# Minibinder substitutions against an archaeal protein adenylyltransferase

The target is a protein adenylyltransferase from Archaea, or possibly one domain of it.

Target sequence: MIAAKIILLYEIPWWGAVLKAIEILRDHEQEIKRRFAVRRIGLFGSFVRGEETKESDIDILVEFEDPTFRNFMNLAFYLEDIFSRRVDLLTPEGISHRIRPYVEKEVVWAD

Starting binder sequence: MDKKLEELFSYAEEAFKEFKKYFKENNKELRLPYDFVEDIYNDLHRKFPGSSDKEERFFYRAYDYMLKFFNSQ

Predicted starting complex, target first:
Amino acid sequence: MIAAKIILLYEIPWWGAVLKAIEILRDHEQEIKRRFAVRRIGLFGSFVRGEETKESDIDILVEFEDPTFRNFMNLAFYLEDIFSRRVDLLTPEGISHRIRPYVEKEVVWAD
Amino acid sequence: MDKKLEELFSYAEEAFKEFKKYFKENNKELRLPYDFVEDIYNDLHRKFPGSSDKEERFFYRAYDYMLKFFNSQ
Repeated sequence: MIAAKIILLYEIPWWGAVLKAIEILRDHEQEIKRRFAVRRIGLFGSFVRGEETKESDIDILVEFEDPTFRNFMNLAFYLEDIFSRRVDLLTPEGISHRIRPYVEKEVVWAD
Repeated sequence: MDKKLEELFSYAEEAFKEFKKYFKENNKELRLPYDFVEDIYNDLHRKFPGSSDKEERFFYRAYDYMLKFFNSQ
């Protein structure tokens, strides 16, 4: 309530989109964890920094309890379905050591 | 589409396991050549000919995700 009111007051449109995206993740979080053996999931990248375009992929960071091929692929398509756009799904292991600290500082976790 | 997706994942998963086995048996670190994933895509395309434009975009998306997963191994 208060965060949404502050965003409207300052007219920061991209933060509204970020809050909407994180709400979608939160609404689906228990299903995501159950179906795909996910420990936690969050948004990062240009989307969170307000630099995304309408054609930009949504950058999603996921930590798996069980990082199998099937869990990764099924989650990726599940996320595209619920967001109705392309996602860029990454694990911590798929992020270079050079940029990892910056990603970890900016990630907005659904939990 | 779900049946075609399942066949794609089964084929790709099997091919990846065979590839890992080969590198392990030859005492080499796993290195996925660029054409490994392309070969999977081409074989799938032959198996499901006459795909719609929507299905083609879907399979191309699957190719992208497979590449990301394999490169994270």

All structures and effects on binding described here are computed rather than measured, so they may be mistaken.

## The aromatic patch around target Phe69

What happens when the binder takes Glu13Ala and Phe69Leu together? Glu13, on helix 1, lies against target Phe69 and forms a salt bridge with target Arg70. The binder's own Phe69, on helix 3, touches target Thr68, Phe69 and Phe72. This mutant scores below the parent sequence, meaning the best design so far, which is replaced only when a mutant scores above it. No reliable bound structure emerges, and either substitution could be responsible.

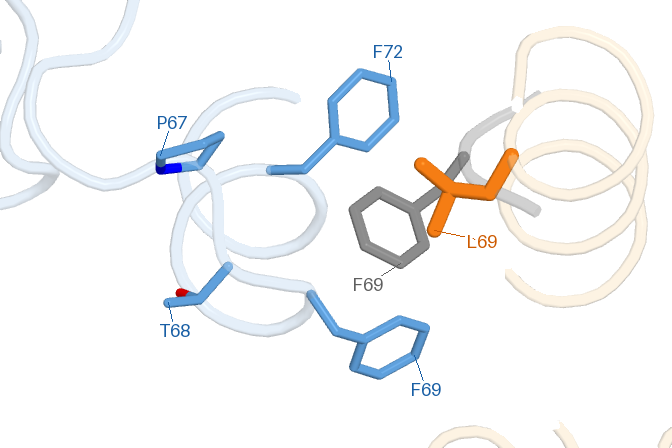
Binder Phe69Leu is overlaid on the parent's pose near target Pro67, Thr68, Phe69 and Phe72, with the old side chain gray, the new one orange and target residues blue. Dashes in these pictures mark polar contacts in a single prediction; the discussion ignores those that don't recur across predictions.

What does binder Phe69Leu do alone, at that same contact with target Thr68, Phe69 and Phe72? The predicted effect is negative, and the binder's placement is uncertain. Leucine is still hydrophobic, so the broad, flat ring probably matters in this arrangement.

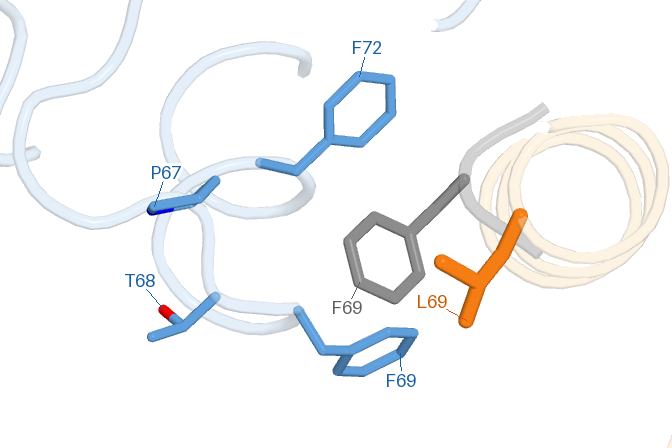
Binder Phe69Leu is overlaid on the parent's pose beside target Pro67, Thr68, Phe69 and Phe72.

How does the binder fare with Phe9Tyr alongside Phe69Leu? Phe9, on helix 1, rests against target Phe69, Arg70, Met73 and Phe77. The pair scores below the parent sequence and yields no dependable contacts. A hydroxyl may be costly to bury here, although Phe69Leu is already unfavorable by itself.

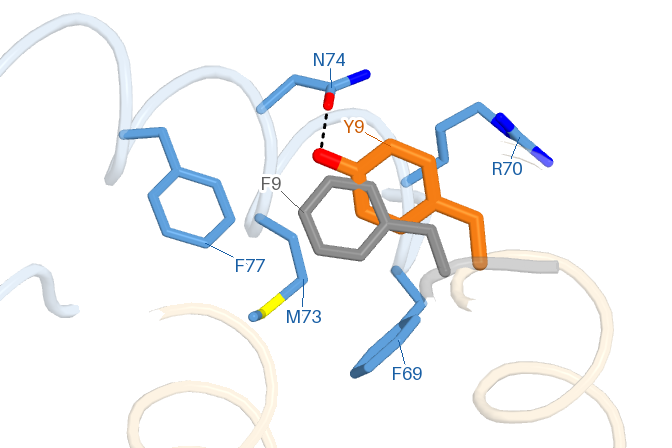
Binder Phe9Tyr is shown with target Phe69, Arg70, Met73, Asn74 and Phe77.

## Helix 1 and target Arg70

What is the effect of Glu6Ala, at a helix 1 residue that forms a salt bridge with target Arg70? It is predicted to be negative, with no clear binding position. Alanine cannot pair with arginine, so this single substitution suggests that the charge pair helps hold helix 1 in place.

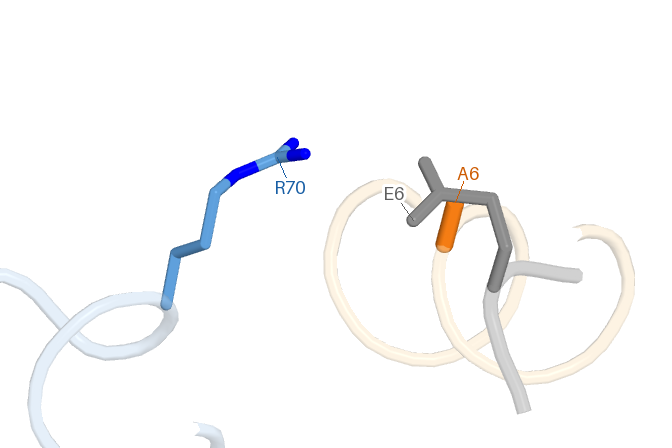
Binder Glu6Ala is shown with target Arg70.

How do the neighboring substitutions Ala12Leu and Glu13Asp compare with the parent sequence? Both original residues touch target Phe69, and Glu13 also pairs with target Arg70. The mutant scores below it and cannot be placed reliably. Leucine may crowd the target ring, or the shorter aspartate may reach the arginine less easily.

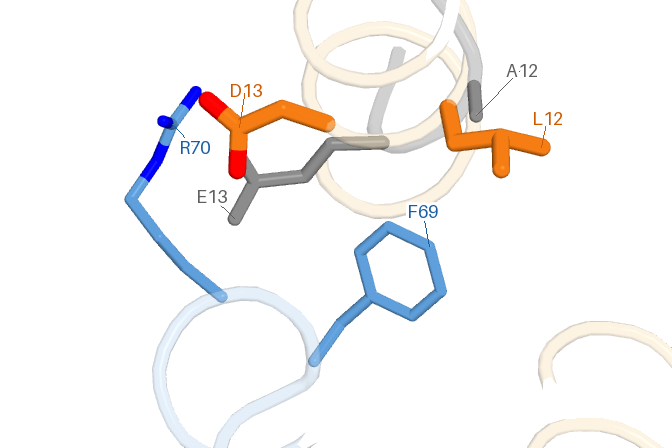
Binder Ala12Leu and Glu13Asp appear beside target Phe69 and Arg70.

What if Glu13Asp, facing target Arg70, comes with Tyr65Glu instead? Tyr65, on helix 3, contacts target Met73, Ala76, Phe77, Glu80 and Val87, with hydrogen bonds to Glu80 and the Val87 backbone. The predicted effect is negative, and the new contacts are unknown. Putting an acid beside hydrophobic residues and target Glu80 is a plausible cost, though Glu13Asp may contribute.

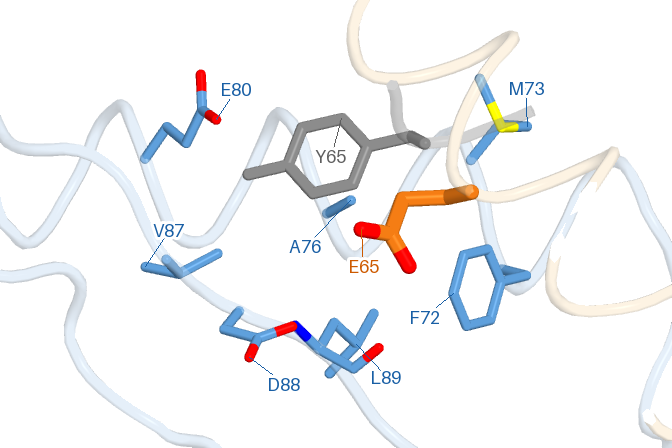
Binder Tyr65Glu is superimposed on the parent's pose among target Phe72, Met73, Ala76, Glu80, Val87, Asp88 and Leu89.

## The face of helix 3

How does binder Phe69Ser fare, replacing the ring that meets target Thr68, Phe69 and Phe72? It scores below the parent sequence, without a well-defined complex. Small, polar serine and nonpolar leucine both fall short, which suggests that the starting arrangement relies on the aromatic ring.

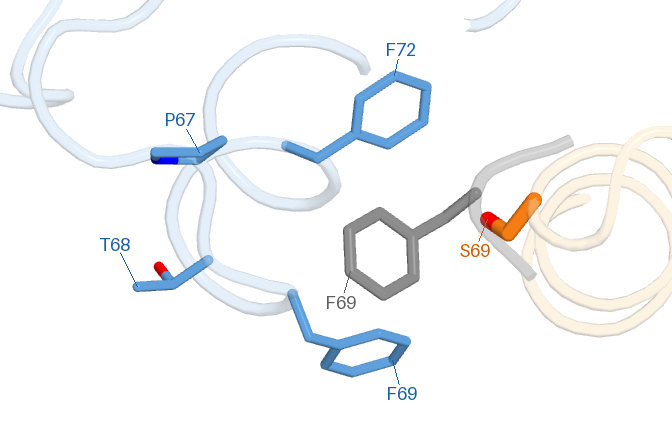
Binder Phe69Ser is overlaid on the parent's pose near target Pro67, Thr68, Phe69 and Phe72.

What about Phe70Met, at the next binder residue, which touches only target Phe69? The predicted effect is negative, and the binding geometry is unresolved. Flexible methionine may be a poor stand-in for ring-to-ring contact at this spot.

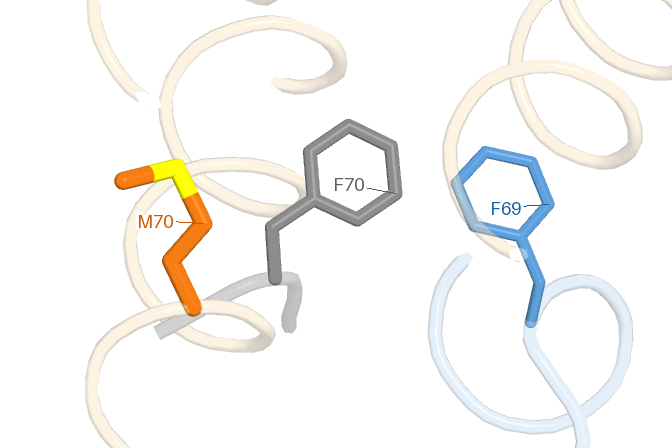
Binder Phe70Met is superimposed on the parent's pose beside target Phe69.

What follows from combining Ala62Ile and Ser72Gly on helix 3? Ala62 sits against target Phe77, while Ser72 only grazes target Thr91, Glu93 and Gly94. This mutant scores below the parent sequence and has no trustworthy placement. Branched isoleucine could be too bulky, and glycine could loosen the helix end, but their effects cannot be separated.

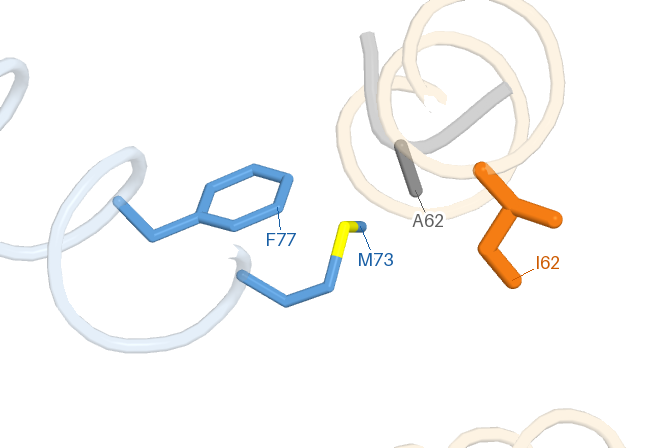
Binder Ala62Ile is overlaid on the parent's pose with target Met73 and Phe77.

How does the binder respond to Arg61Met with Ala62Lys? Arg61 touches target Phe77 and Arg86 and forms a salt bridge with target Glu80, while Ala62 also meets Phe77. The predicted effect is negative, with no reliable structure to inspect. Possible causes are removal of the salt bridge and a long, charged lysine pressed against a hydrophobic surface.

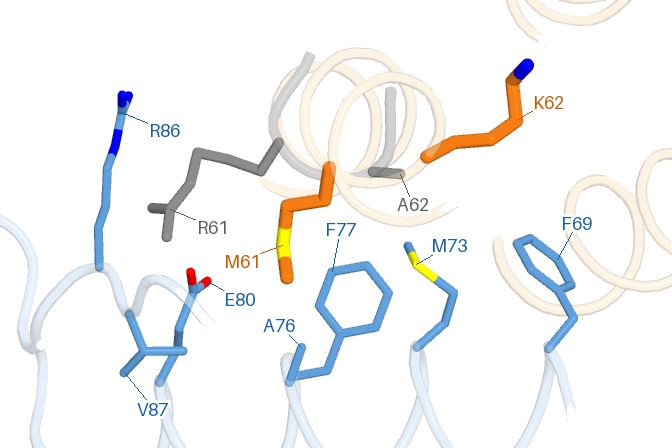
Binder Arg61Met and Ala62Lys are shown among target Phe69, Met73, Ala76, Phe77, Glu80, Arg86 and Val87.

What does Tyr65Ala do, given that the tyrosine covers target Met73, Ala76 and Phe77 and hydrogen bonds to target Glu80 and Val87? The mutant scores below the parent sequence, and its position on the target is uncertain. Alanine adds no charge or bulk, so losing the ring and its hydroxyl is the likely cause.

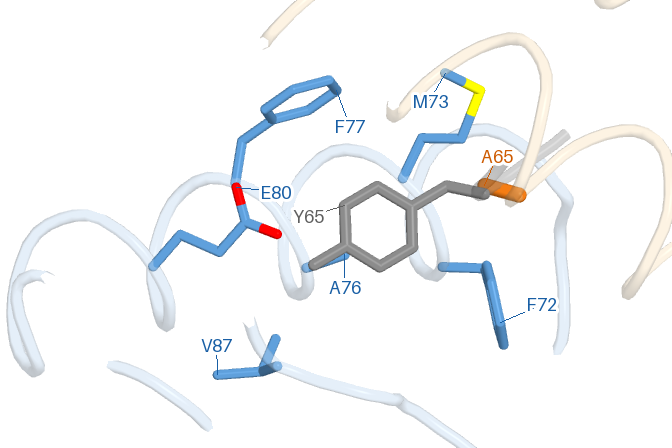
Binder Tyr65Ala appears with target Phe72, Met73, Ala76, Phe77, Glu80 and Val87.

## Helices 1 and 3 over target Phe69, Met73 and Phe77

How do Glu13Leu and Ala62Leu perform together? Glu13 touches target Phe69 and pairs with target Arg70, and Ala62 lies against target Phe77. Their predicted effect is negative, and no convincing complex forms in the model. The extra hydrophobic surface perhaps fails to repay a missing salt bridge, or leucine may not fit at position 62.

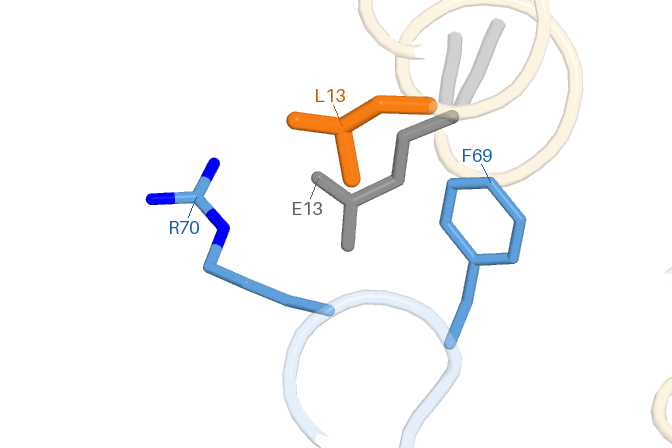
Binder Glu13Leu is shown beside target Phe69 and Arg70.

What happens with Ala12Glu, where the binder's methyl group touches target Phe69? It scores below the parent sequence, leaving the new contacts undetermined. Glutamate is both larger and charged, and either property could suit a close contact with an aromatic ring poorly.

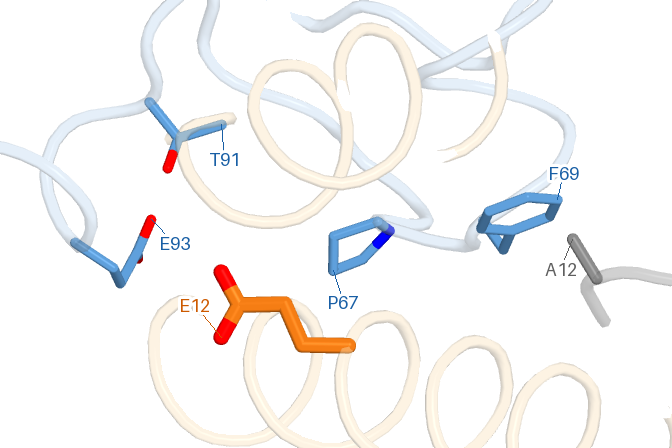
Binder Ala12Glu is overlaid on the parent's pose near target Pro67, Phe69, Thr91 and Glu93.

How does Phe9Met fare, replacing the helix 1 ring that rests against target Phe69, Arg70, Met73 and Phe77? It scores far above the parent sequence and becomes the new parent. Met9 keeps these contacts except for Phe77, and the binder shifts on the target. Binder Phe16 now reaches target Phe69, binder Lys54 meets target Phe77, and binder Arg57 forms a salt bridge with target Glu80. Meanwhile, binder Arg61 stops packing against target Glu80 and Arg86, though its salt bridge remains, and binder Ala62 leaves target Phe77. The slimmer, flexible methionine probably lets both helices settle into a better fit.

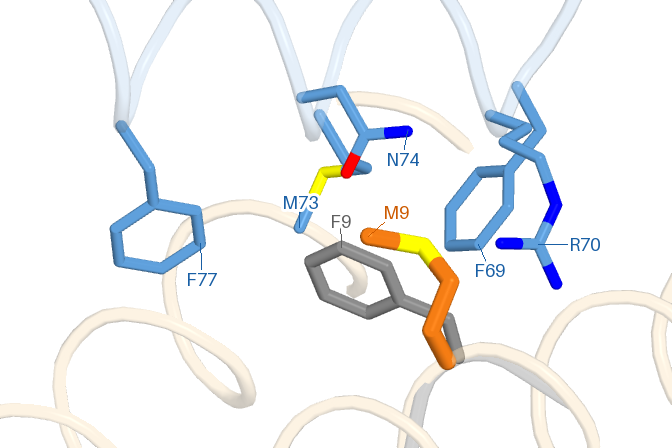
Binder Phe9Met is shown with target Phe69, Arg70, Met73, Asn74 and Phe77.

What do Tyr65Met and Ser72Ala do to this parent sequence? In the shifted arrangement, Tyr65 lies against target Phe69 and Phe72, and Ser72 has no consistent target contact. The predicted effect is strongly negative. Met65 touches the same rings and Ala72 reaches target Gly94, but binder Met66 loses target Phe69, and binder Asp64 approaches the like-charged target Asp88. Poorer aromatic packing and charge repulsion may explain the drop, though neither substitution is tested alone.

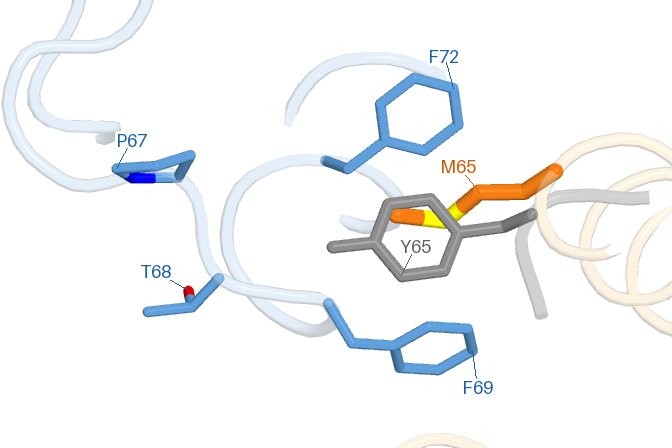
Binder Tyr65Met appears beside target Pro67, Thr68, Phe69 and Phe72.

What is the result of pairing Ala12Leu with Ala62Thr? Ala12 touches target Phe69, and Ala62 now sits against target Phe69 and Met73. The mutant scores far below the parent sequence and cannot be positioned with confidence. These alanines probably mark places where the helices approach the target too closely for larger side chains, although either change could dominate.

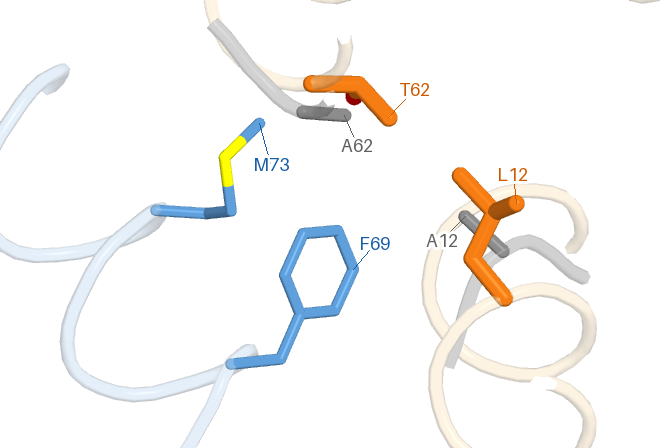
Binder Ala12Leu and Ala62Thr are shown with target Phe69 and Met73.

## Binder position 61 and the periphery

How does the binder respond to Gly50Asn with Arg61Leu? Gly50 lies in a loop with no lasting target contact. Arg61 now touches target Phe72, Met73 and Ala76, pairs with target Glu80 and hydrogen bonds to the backbone of target Val87. The predicted effect is positive, and both substitutions pass into the parent sequence. Leu61 gives up the polar bonds and rests against target Met73 and Phe77. Binder Lys68 gains a contact with target Leu90, while binder Asp64 comes near target Asp88, so that like-charge approach can evidently be tolerated. Since Asn50 also makes no lasting contact, hydrophobic packing at position 61 is the likelier explanation, but an effect on the loop remains possible.

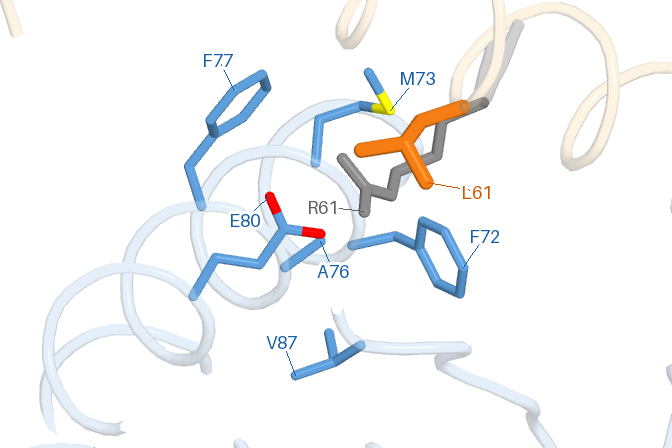
Binder Arg61Leu is shown among target Phe72, Met73, Ala76, Phe77, Glu80 and Val87.

What about Phe23Gln on helix 1 and Asn42Ala on helix 2, where neither original residue consistently touches the target? The predicted effect is roughly neutral, and the parent sequence stays as it is. The new residues also remain outside the interface, which probably explains the similar result.

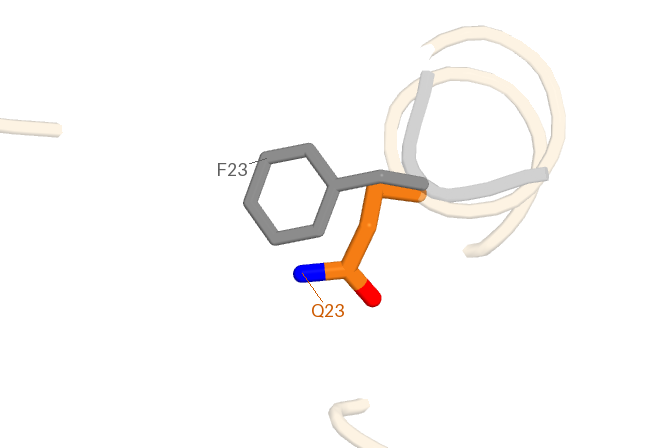
Binder Phe23Gln is shown with no target residue near enough to draw.

What happens when Phe16Trp comes with Leu61Met? Phe16, on helix 1, touches target Phe69, and Leu61 lies against target Met73 and Phe77. This mutant scores above the parent sequence, and both substitutions are kept. Trp16 holds the contact with target Phe69, while Met61 keeps leucine's partners and adds target Ala76. Farther along helix 3, binder Asn71 gains contacts with target Gly94 and Ser96, including a hydrogen bond to the Gly94 backbone. A broader ring and a more adaptable chain may both improve the fit, but neither can be credited alone. Met61 also appears in the unfavorable mutant with Ala62Lys, which suggests that the lysine or the earlier binding arrangement is the obstacle there.

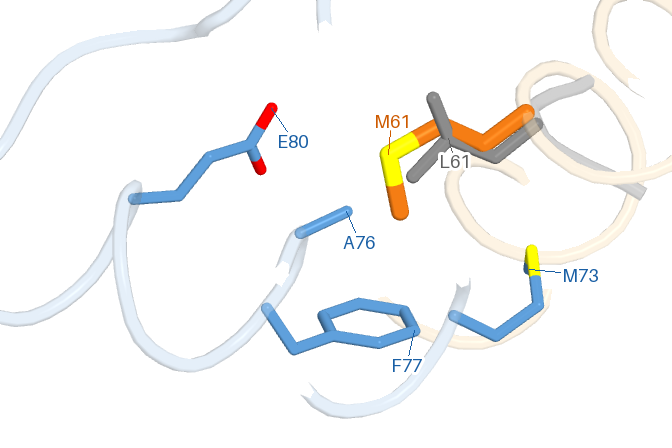
Binder Leu61Met appears with target Met73, Ala76, Phe77 and Glu80.

## The interface as a whole

The best design carries Phe9Met, Phe16Trp, Gly50Asn and Arg61Met, the last reached by way of leucine. It scores far above the starting design, and its interface is predicted with confidence.

Final binder sequence: MDKKLEELMSYAEEAWKEFKKYFKENNKELRLPYDFVEDIYNDLHRKFPNSSDKEERFFYMAYDYMLKFFNSQ

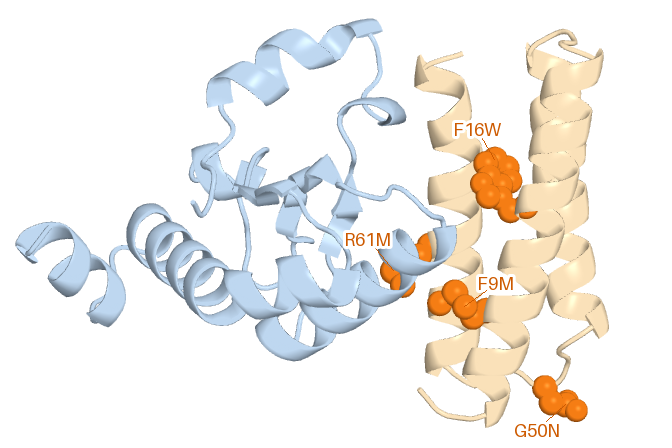
The whole final complex shows the target in pale blue and the binder in pale orange, with side chains that differ from the start as orange spheres.

The predictions favor a binder that covers target Phe69, Phe72, Met73 and Phe77 with hydrophobic side chains of well-matched size. On the binder, that means flexible methionine at position 9, the clearest single gain, and a nonpolar chain such as methionine at 61. Aromatic residues at 16, 58 and 65 complete the cover, with small alanines at 12 and 62. The evidence for 16, 61 and 62 comes from paired substitutions, and that for 58 from contacts alone. Binder Phe69 and Phe70 appear to matter in the starting arrangement but are not among the final contacts.

Around this core, the predictions favor complementary polar groups. Binder Glu6, Ser10 and Glu13 engage target Arg70, binder Arg57 pairs with target Glu80 and bonds to the target Val87 backbone, and binder Asn71 bonds to the target Gly94 backbone. The modelled results argue against bulk or charge at binder positions 12 and 62, removing or shortening the glutamates that face target Arg70, and giving up the ring of binder Tyr65.